How does an antibody hold a surface that mixes charged, polar and greasy side chains? Our target, a DUF2808 domain-containing protein from Acaryochloris, offers such a patch of strands and loops, where any group stripped of its water needs a suitable partner. All structures and binding effects here are model predictions, and experiments might disagree.

Target: MTTEVKSGVAMAVKARIFGSLVASLAAFVPSATQAVQLADGTVHFVGVPRLLQARTTNKDAGDFGATYYFTLSVPDDAGEPLQRVMFEQREGLNRVKFLPQRTRAFADQRRRQPVIPSDVQIDEQGRVSVWFDPPIAPGETLVVGLRPRRNPYTDGVYLFGVTAFPAGEKSQGQFLGFGRLHFYDNFRFHSAW

Starting antibody Fv: VH: QVQLQQSGTELMRPGASVKISCKAFGYDVNYSAMNWMKQRPGQGLDWIGYIDPQVDTITNNRKFKGKATLTVDRSSSTAYMELSSLTSEDSAVYYCARQHPTRLILDYWGQGTLVTVSA VL: DIVLTQSPTYLAVSLGQRATISCRASESVDLLGISRLHWYQQKPGQPPKLLIYRASNLESGIPARFSGSGSRTDFTLTINPVETDDVATYYCQQSLNLKSTFGSGTKLEIK

Structure prediction before any mutation:
């Protein structure tokens, strides 16, 4: 009881003091409440998440049953947890259509712990947004699996733009680059027509 | 505190166009989707569409494509809906409603704008 | 488009009793185990007011006598006990794939 009370008081005092000192070092935004907010109230990542890999479980053009996995790191110094990831096909001869009900995610690649998205939405341009509640903490590796209805019919390179959004109401998205997937023509595709 | 204030009643002639405003207070309109709904007297709600300035997208109910044009003025925190080629079928109350930026539900609604189209 | 059918269209309930309003969707509005079905109250001359979101979650500031249940295609709004302040029209709304549709409405009256 006394140890918990002392630890609680000491940690609270230190946190508030360090929070204020961090705000002083930042010079422009109080660190205790808005360390990663800009003067206009927008919320940004400090350490930018990275798109580490894009993979497909099936590279056969026109085939069914693939899952496209996108691996993102949320760095320790992100400053904000990750709330949303948006995927947009930017290149490729066929538009891939996704099944939002089959979206999956997991964190901590060593244990592959499932994370259930709090929402998945596909807009009229076919962009897929995946939300997380609670948001993905700094220091985590997130893998998002998107399920296409079918692989593209035309072999070639397909580029998917990936944008990450920090938690908050004035969340500013950060473009992470393109996930590249390559699909190959095969026997089975021709037979399936 | 979040609030949406819409422009006032519009008395219009057939064939004209009208632009309804929805000014946002207590949050930044640029970081939430703004939805628009139509309600004719004694009838339910028809979703017209939404505009999401954060990701530069507009999604429309196909029943309203070509009828309603959605825009946002970032500097004034005001969303707009323009109705073109008005007919008596367009006489209704029109609502704007904010989609909560993280819960994605319509949590705040404007007071409504009555549009009456008569010869 | 997902069609939402509400029943009954009109509902008269004695003060202090239970009111039950049904909303049936033409196809499932569930995504990843979460129903994208919401309930609104609209009084004359006022905009709709959110009551219940995602089938069963009570919006902040809404009295506990409102509750929601259901999944997939069949949903229920329950008001228990009904009070005079509850005289209004009630709408369900689905938000799957950002393409909202609304139910036709249920008008609640006190006997």

Binder residues carry HC or LC, for heavy or light chain, and unlabelled residues are the target's. Numbering is sequential along each chain. The parent sequence is always the best design so far.

Is a variant with D to E at HC position 28, Y to H at HC 31 and L to I at LC 31 affinity-enhancing, affinity-reducing or neutral? Prediction: strongly affinity-reducing. In the parent, HC D28 rests against K170, HC Y31 lies across T42, K170 and S171 and hydrogen-bonds to Q172, and LC L31 nestles against P100, Q101 and V120. The variant finds no reliable placement, so we cannot tell which replacement is responsible.

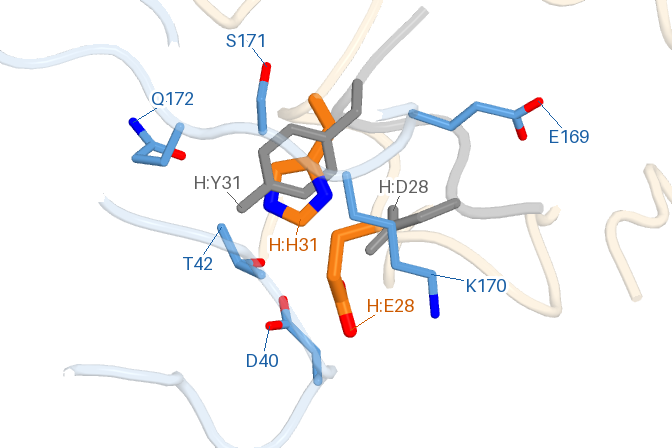
HC Y to H at 31 and D to E at 28 near T42, K170 and Q172, with old side chains gray, new ones orange and target residues blue. Here and below, any dashes link polar atoms that lie close in one sampled model; the text counts only contacts that most of the models share.

Could T to I at HC position 57 cost the binder some grip? Prediction: yes, the grip loosens greatly. The threonine hydrogen-bonds to Q125 and R127. Isoleucine is similarly branched but lacks the hydroxyl, which may explain why, in this setting, no convincing complex emerges.

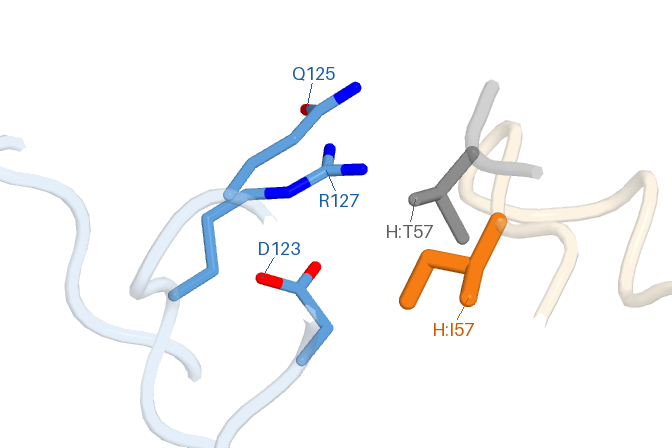
HC T to I at 57, with D123, Q125 and R127.

Does T to P at HC position 102 make the antibody bind less or more avidly? Prediction: more avidly. Both residues lie against Q83. Elsewhere, HC P101 leaves E169, but salt bridges form from HC R98 to E169 and LC R54 to D133, and the HC D56 backbone bonds to Q125. Proline restricts the backbone and may settle CDR-H3 in a useful shape. This variant becomes the parent sequence.

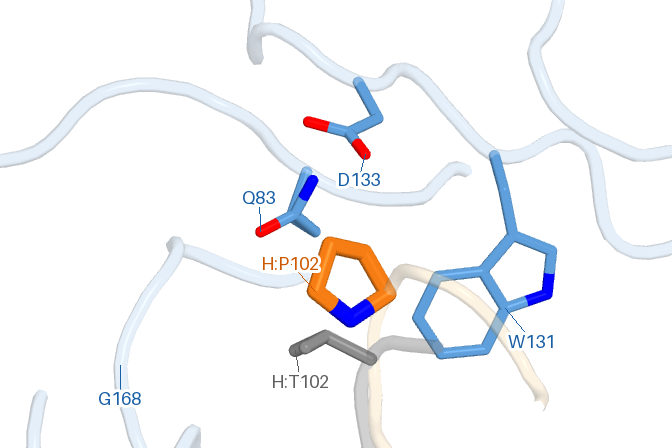
HC T to P at 102, with Q83, W131 and D133.

Does binding get worse or better with V to L at HC position 55, L to H at LC 31 and L to S at LC 32? Prediction: much worse, most likely. HC V55 sits on the hydrophobic M86 and F165, its backbone bonded to R127, while the two leucines cover P100, Q101, P117 and V120. Enlarging the valine and making both leucines polar plausibly disturbs both patches, though the model offers no dependable structure to check.

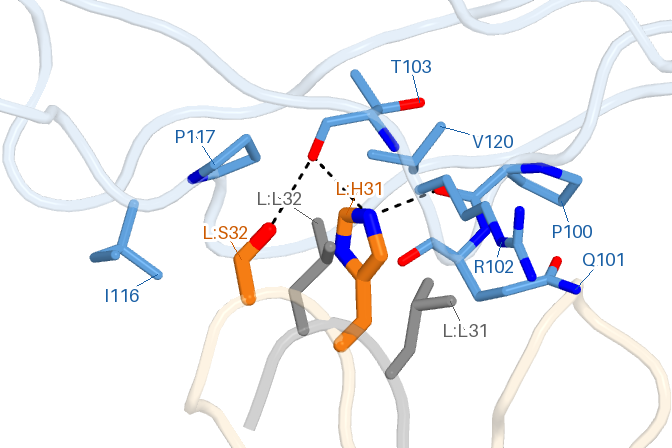
LC L to H at 31 and L to S at 32, with P100, Q101, P117 and V120.

In which direction does L to G at LC position 32 push binding? Prediction: downward. Leucine leans on Q101 and P117, whereas glycine only grazes I116. Despite some new contacts, the HC R98 bridge to E169 also goes. Lost nonpolar surface and a floppier loop are reasonable suspects.

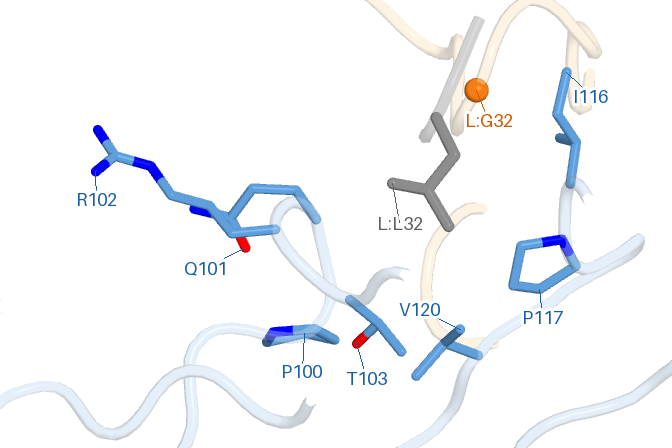
LC L to G at 32, with Q101, I116 and P117.

Is binding impaired by three LC replacements, L to A at position 31, R to F at 36 and L to S at 98? Prediction: no, it is roughly preserved. Alanine keeps only Q101. Phenylalanine stays against D119 but gives up arginine's salt bridge and its bond to the S118 backbone. Serine merely brushes Q121, where leucine covered Q121 and D123. New backbone bonds from HC D56 to R127 and HC N60 to E124 may compensate, but other bonds vanish, and the contacts do not fully explain the tie. The parent stays.

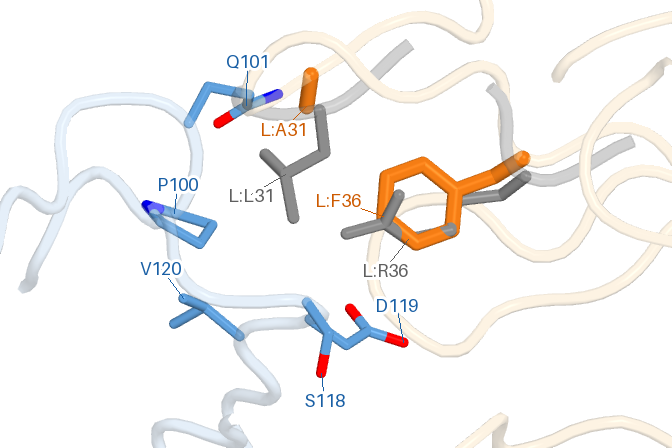
LC R to F at 36 and L to A at 31, with Q101, S118 and D119.

How would you categorise R to K at HC position 103? Prediction: about affinity-neutral. Arginine hardly reaches D133, and lysine has no lasting contact. The charge is kept and little seems at stake, so the parent remains.

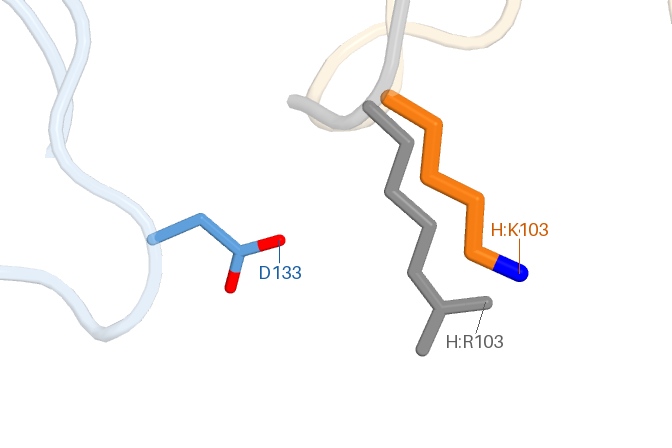
HC R to K at 103, with D133.

Could D to E at HC position 52, with L to E at LC 96, weaken the hold? Prediction: no, it tightens. The aspartate has no stable partner, but glutamate, one carbon longer, forms a salt bridge with R84. Nearby, HC Q54 gains hydrogen bonds to Q172 and the G173 backbone. LC 96 makes no sustained contact before or after, so the bridge is the likelier cause, although neither replacement is tested alone. Both enter the parent sequence.

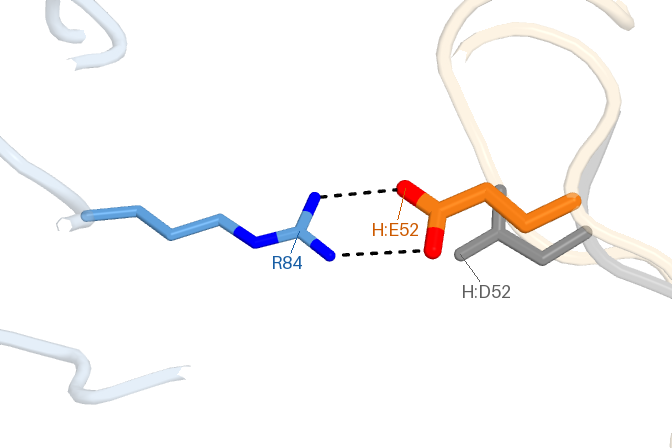
HC D to E at 52, with R84.

Will a variant with D to Y at HC position 56 and R to P at LC 54 bind less or more avidly? Prediction: less avidly. The backbone bond at HC 56 moves from Q125 to R127, and proline cannot keep the LC R54 bridge to D133. HC Y31 also slips off S171, and HC P101 off E169. These losses may outweigh new contacts at Q121.

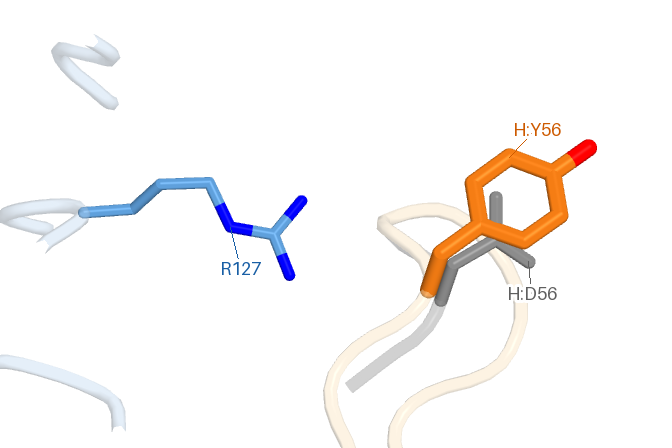
HC D to Y at 56, with R127.

Are we worse or better off with Y to W at HC position 27, Y to R at HC 31 and L to K at LC 31? Prediction: far worse, most likely. HC Y27 only skims K170, but HC Y31 and LC L31 are well seated. Arginine would bring positive charge beside K170, and lysine would bring it against P100 and V120. Either could hurt, but without a trustworthy pose that remains conjecture.

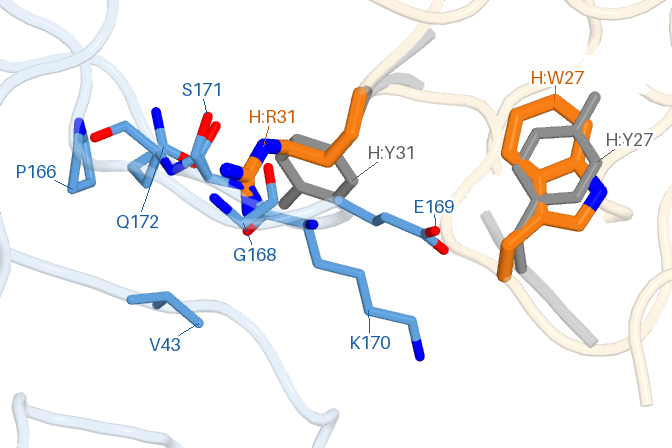
HC Y to R at 31 and Y to W at 27, laid onto the parent's pose, with E169, K170 and Q172.

Which way does binding move with D to Y at HC position 28 and I to V at HC 58? Prediction: downward. Aspartate lies against K170, while tyrosine finds no steady partner. HC 58 stays marginal, trading a light touch on E124 for one on Q125. Losing an acid beside a lysine is a plausible cost, even with fresh contacts at Q121.

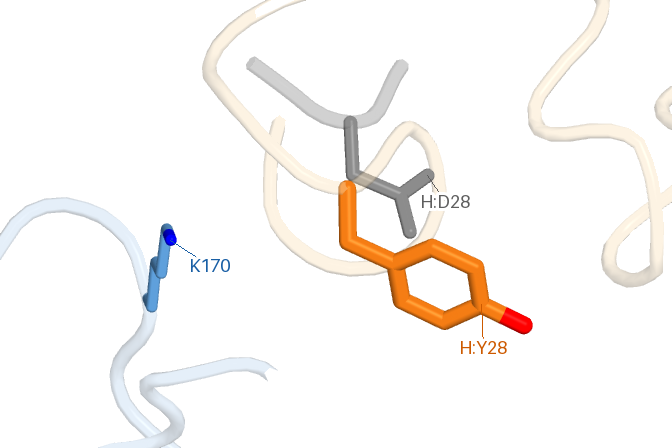
HC D to Y at 28, with K170.

Does binding suffer from three HC replacements, T to I at position 57, P to N at 101 and L to R at 104? Prediction: not at all, it is enhanced. Leucine lay against D119 and W131; arginine now forms a salt bridge with D119, bonds to the V120 backbone and runs along Q121. Asparagine gives up proline's contact with E169 to hydrogen-bond with Q121 and rest on W131, which HC P102 also meets. Isoleucine packs against D123, replacing threonine's bonds to D123 and R127.

That same isoleucine fared very badly alone in an earlier parent, so context evidently matters. The new CDR-H3 bonds may pay for it, and for the lost bridges to E169 and D133, but the credit cannot be divided. All three are carried forward.

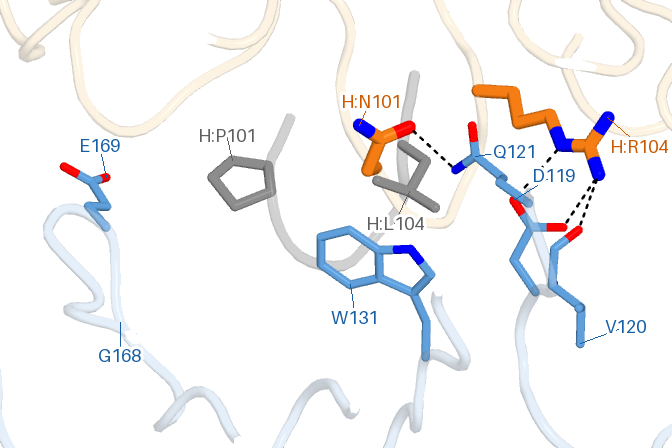
HC L to R at 104 and P to N at 101, with D119, V120, Q121 and W131.

Where would you class T to P at HC position 59, P to A at HC 102 and L to F at LC 31? Prediction: strongly affinity-reducing. The old residues meet E124, W131 and the P100/Q101/V120 patch, respectively. Proline might distort one loop, alanine relax another and phenylalanine crowd its niche. With no credible complex, we cannot choose among these.

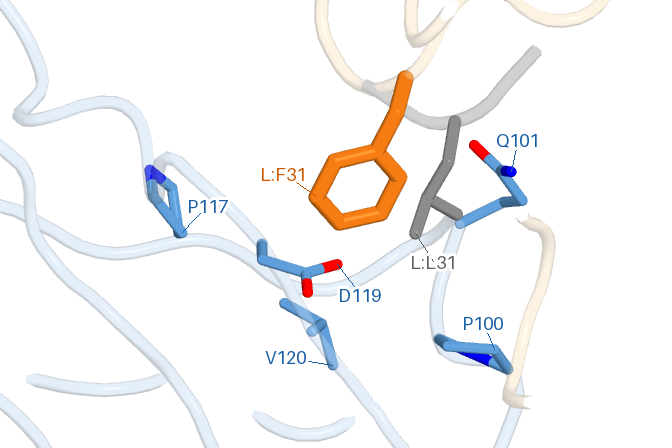
LC L to F at 31, with P100, Q101 and V120.

Could Y to N at HC position 31, with I to M at HC 58, loosen the grip? Prediction: yes, greatly. Tyrosine spans T42 and K170, but asparagine reaches only K170. Hydrogen bonds from HC Q54 to Q172 and HC N101 to Q121 also disappear. Either residue at HC 58 scarcely meets E124, making the missing ring the likelier cause.

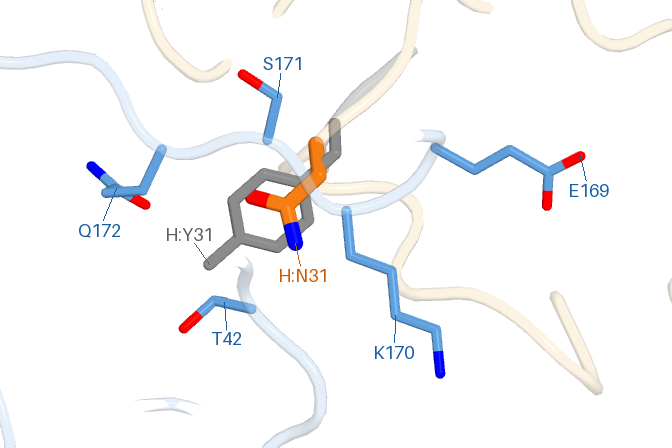
HC Y to N at 31, with T42, K170 and Q172.

Do D to Q at HC position 28, P to E at HC 102 and L to N at LC 98 give less or more avid binding? Prediction: less avid. The binder shifts, and glutamine loses aspartate's contact with K170. Glutamate leaves proline's place on W131 for Q83 and D133, where the neighbouring acids probably repel. Asparagine adds a backbone bond to Q121 but loses D123, and HC N101 releases Q121 and W131.

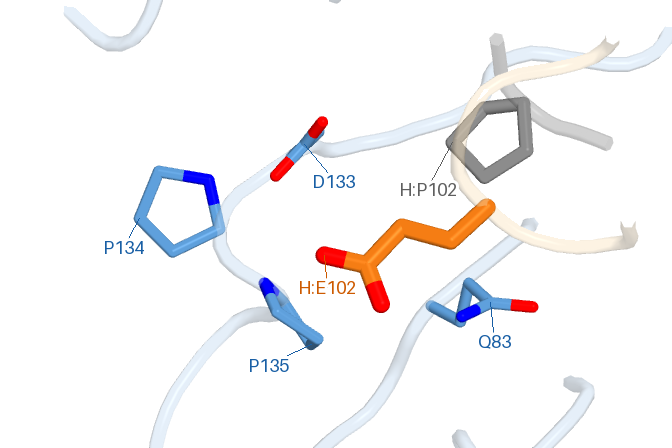
HC P to E at 102, with the parent laid onto the new pose, near Q83 and D133.

The best design therefore carries E52, I57, N101, P102 and R104 on HC and E96 on LC, and is predicted to bind far better than the start.

Final sequence: VH: QVQLQQSGTELMRPGASVKISCKAFGYDVNYSAMNWMKQRPGQGLDWIGYIEPQVDIITNNRKFKGKATLTVDRSSSTAYMELSSLTSEDSAVYYCARQHNPRRILDYWGQGTLVTVSA VL: DIVLTQSPTYLAVSLGQRATISCRASESVDLLGISRLHWYQQKPGQPPKLLIYRASNLESGIPARFSGSGSRTDFTLTINPVETDDVATYYCQQSENLKSTFGSGTKLEIK

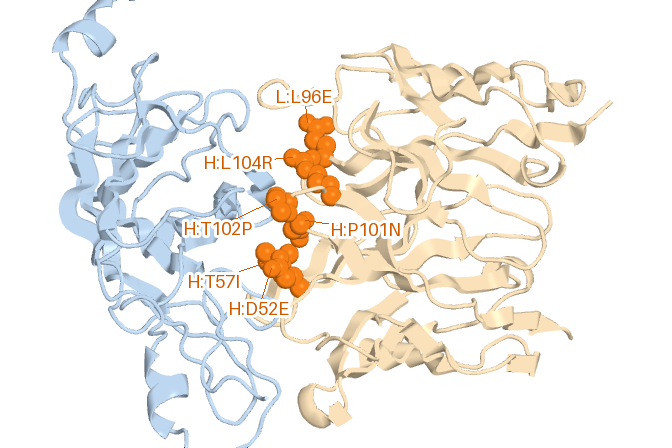
The final complex, with the target pale blue, the binder pale orange and side chains that differ from the start as orange spheres.

What does this target want? The predictions favor complementary charges with enough reach: HC E52 for R84, HC R104 for D119 and HC D28 beside K170. They favor proline at HC 102 by W131, and a hydrogen-bonding side chain at HC 101 for Q121. HC Q54 bonds to the S171 to G173 loop, and LC K99 pairs with E124. Nonpolar surface matters too, with an aromatic HC Y31 over T42 and K170, a compact HC V55 on M86 and F165, and LC L32 against P117.

The predictions discourage removing the LC 32 side chain, placing acid near D133 and replacing HC Y31. At LC 31, leucine is the safest choice, as alanine appears in a neutral variant and every other substitute in a much poorer one. Isoleucine at HC 57 depends on its surroundings. Most of these preferences come from combined replacements, so they are firmer for the combinations than for any single residue.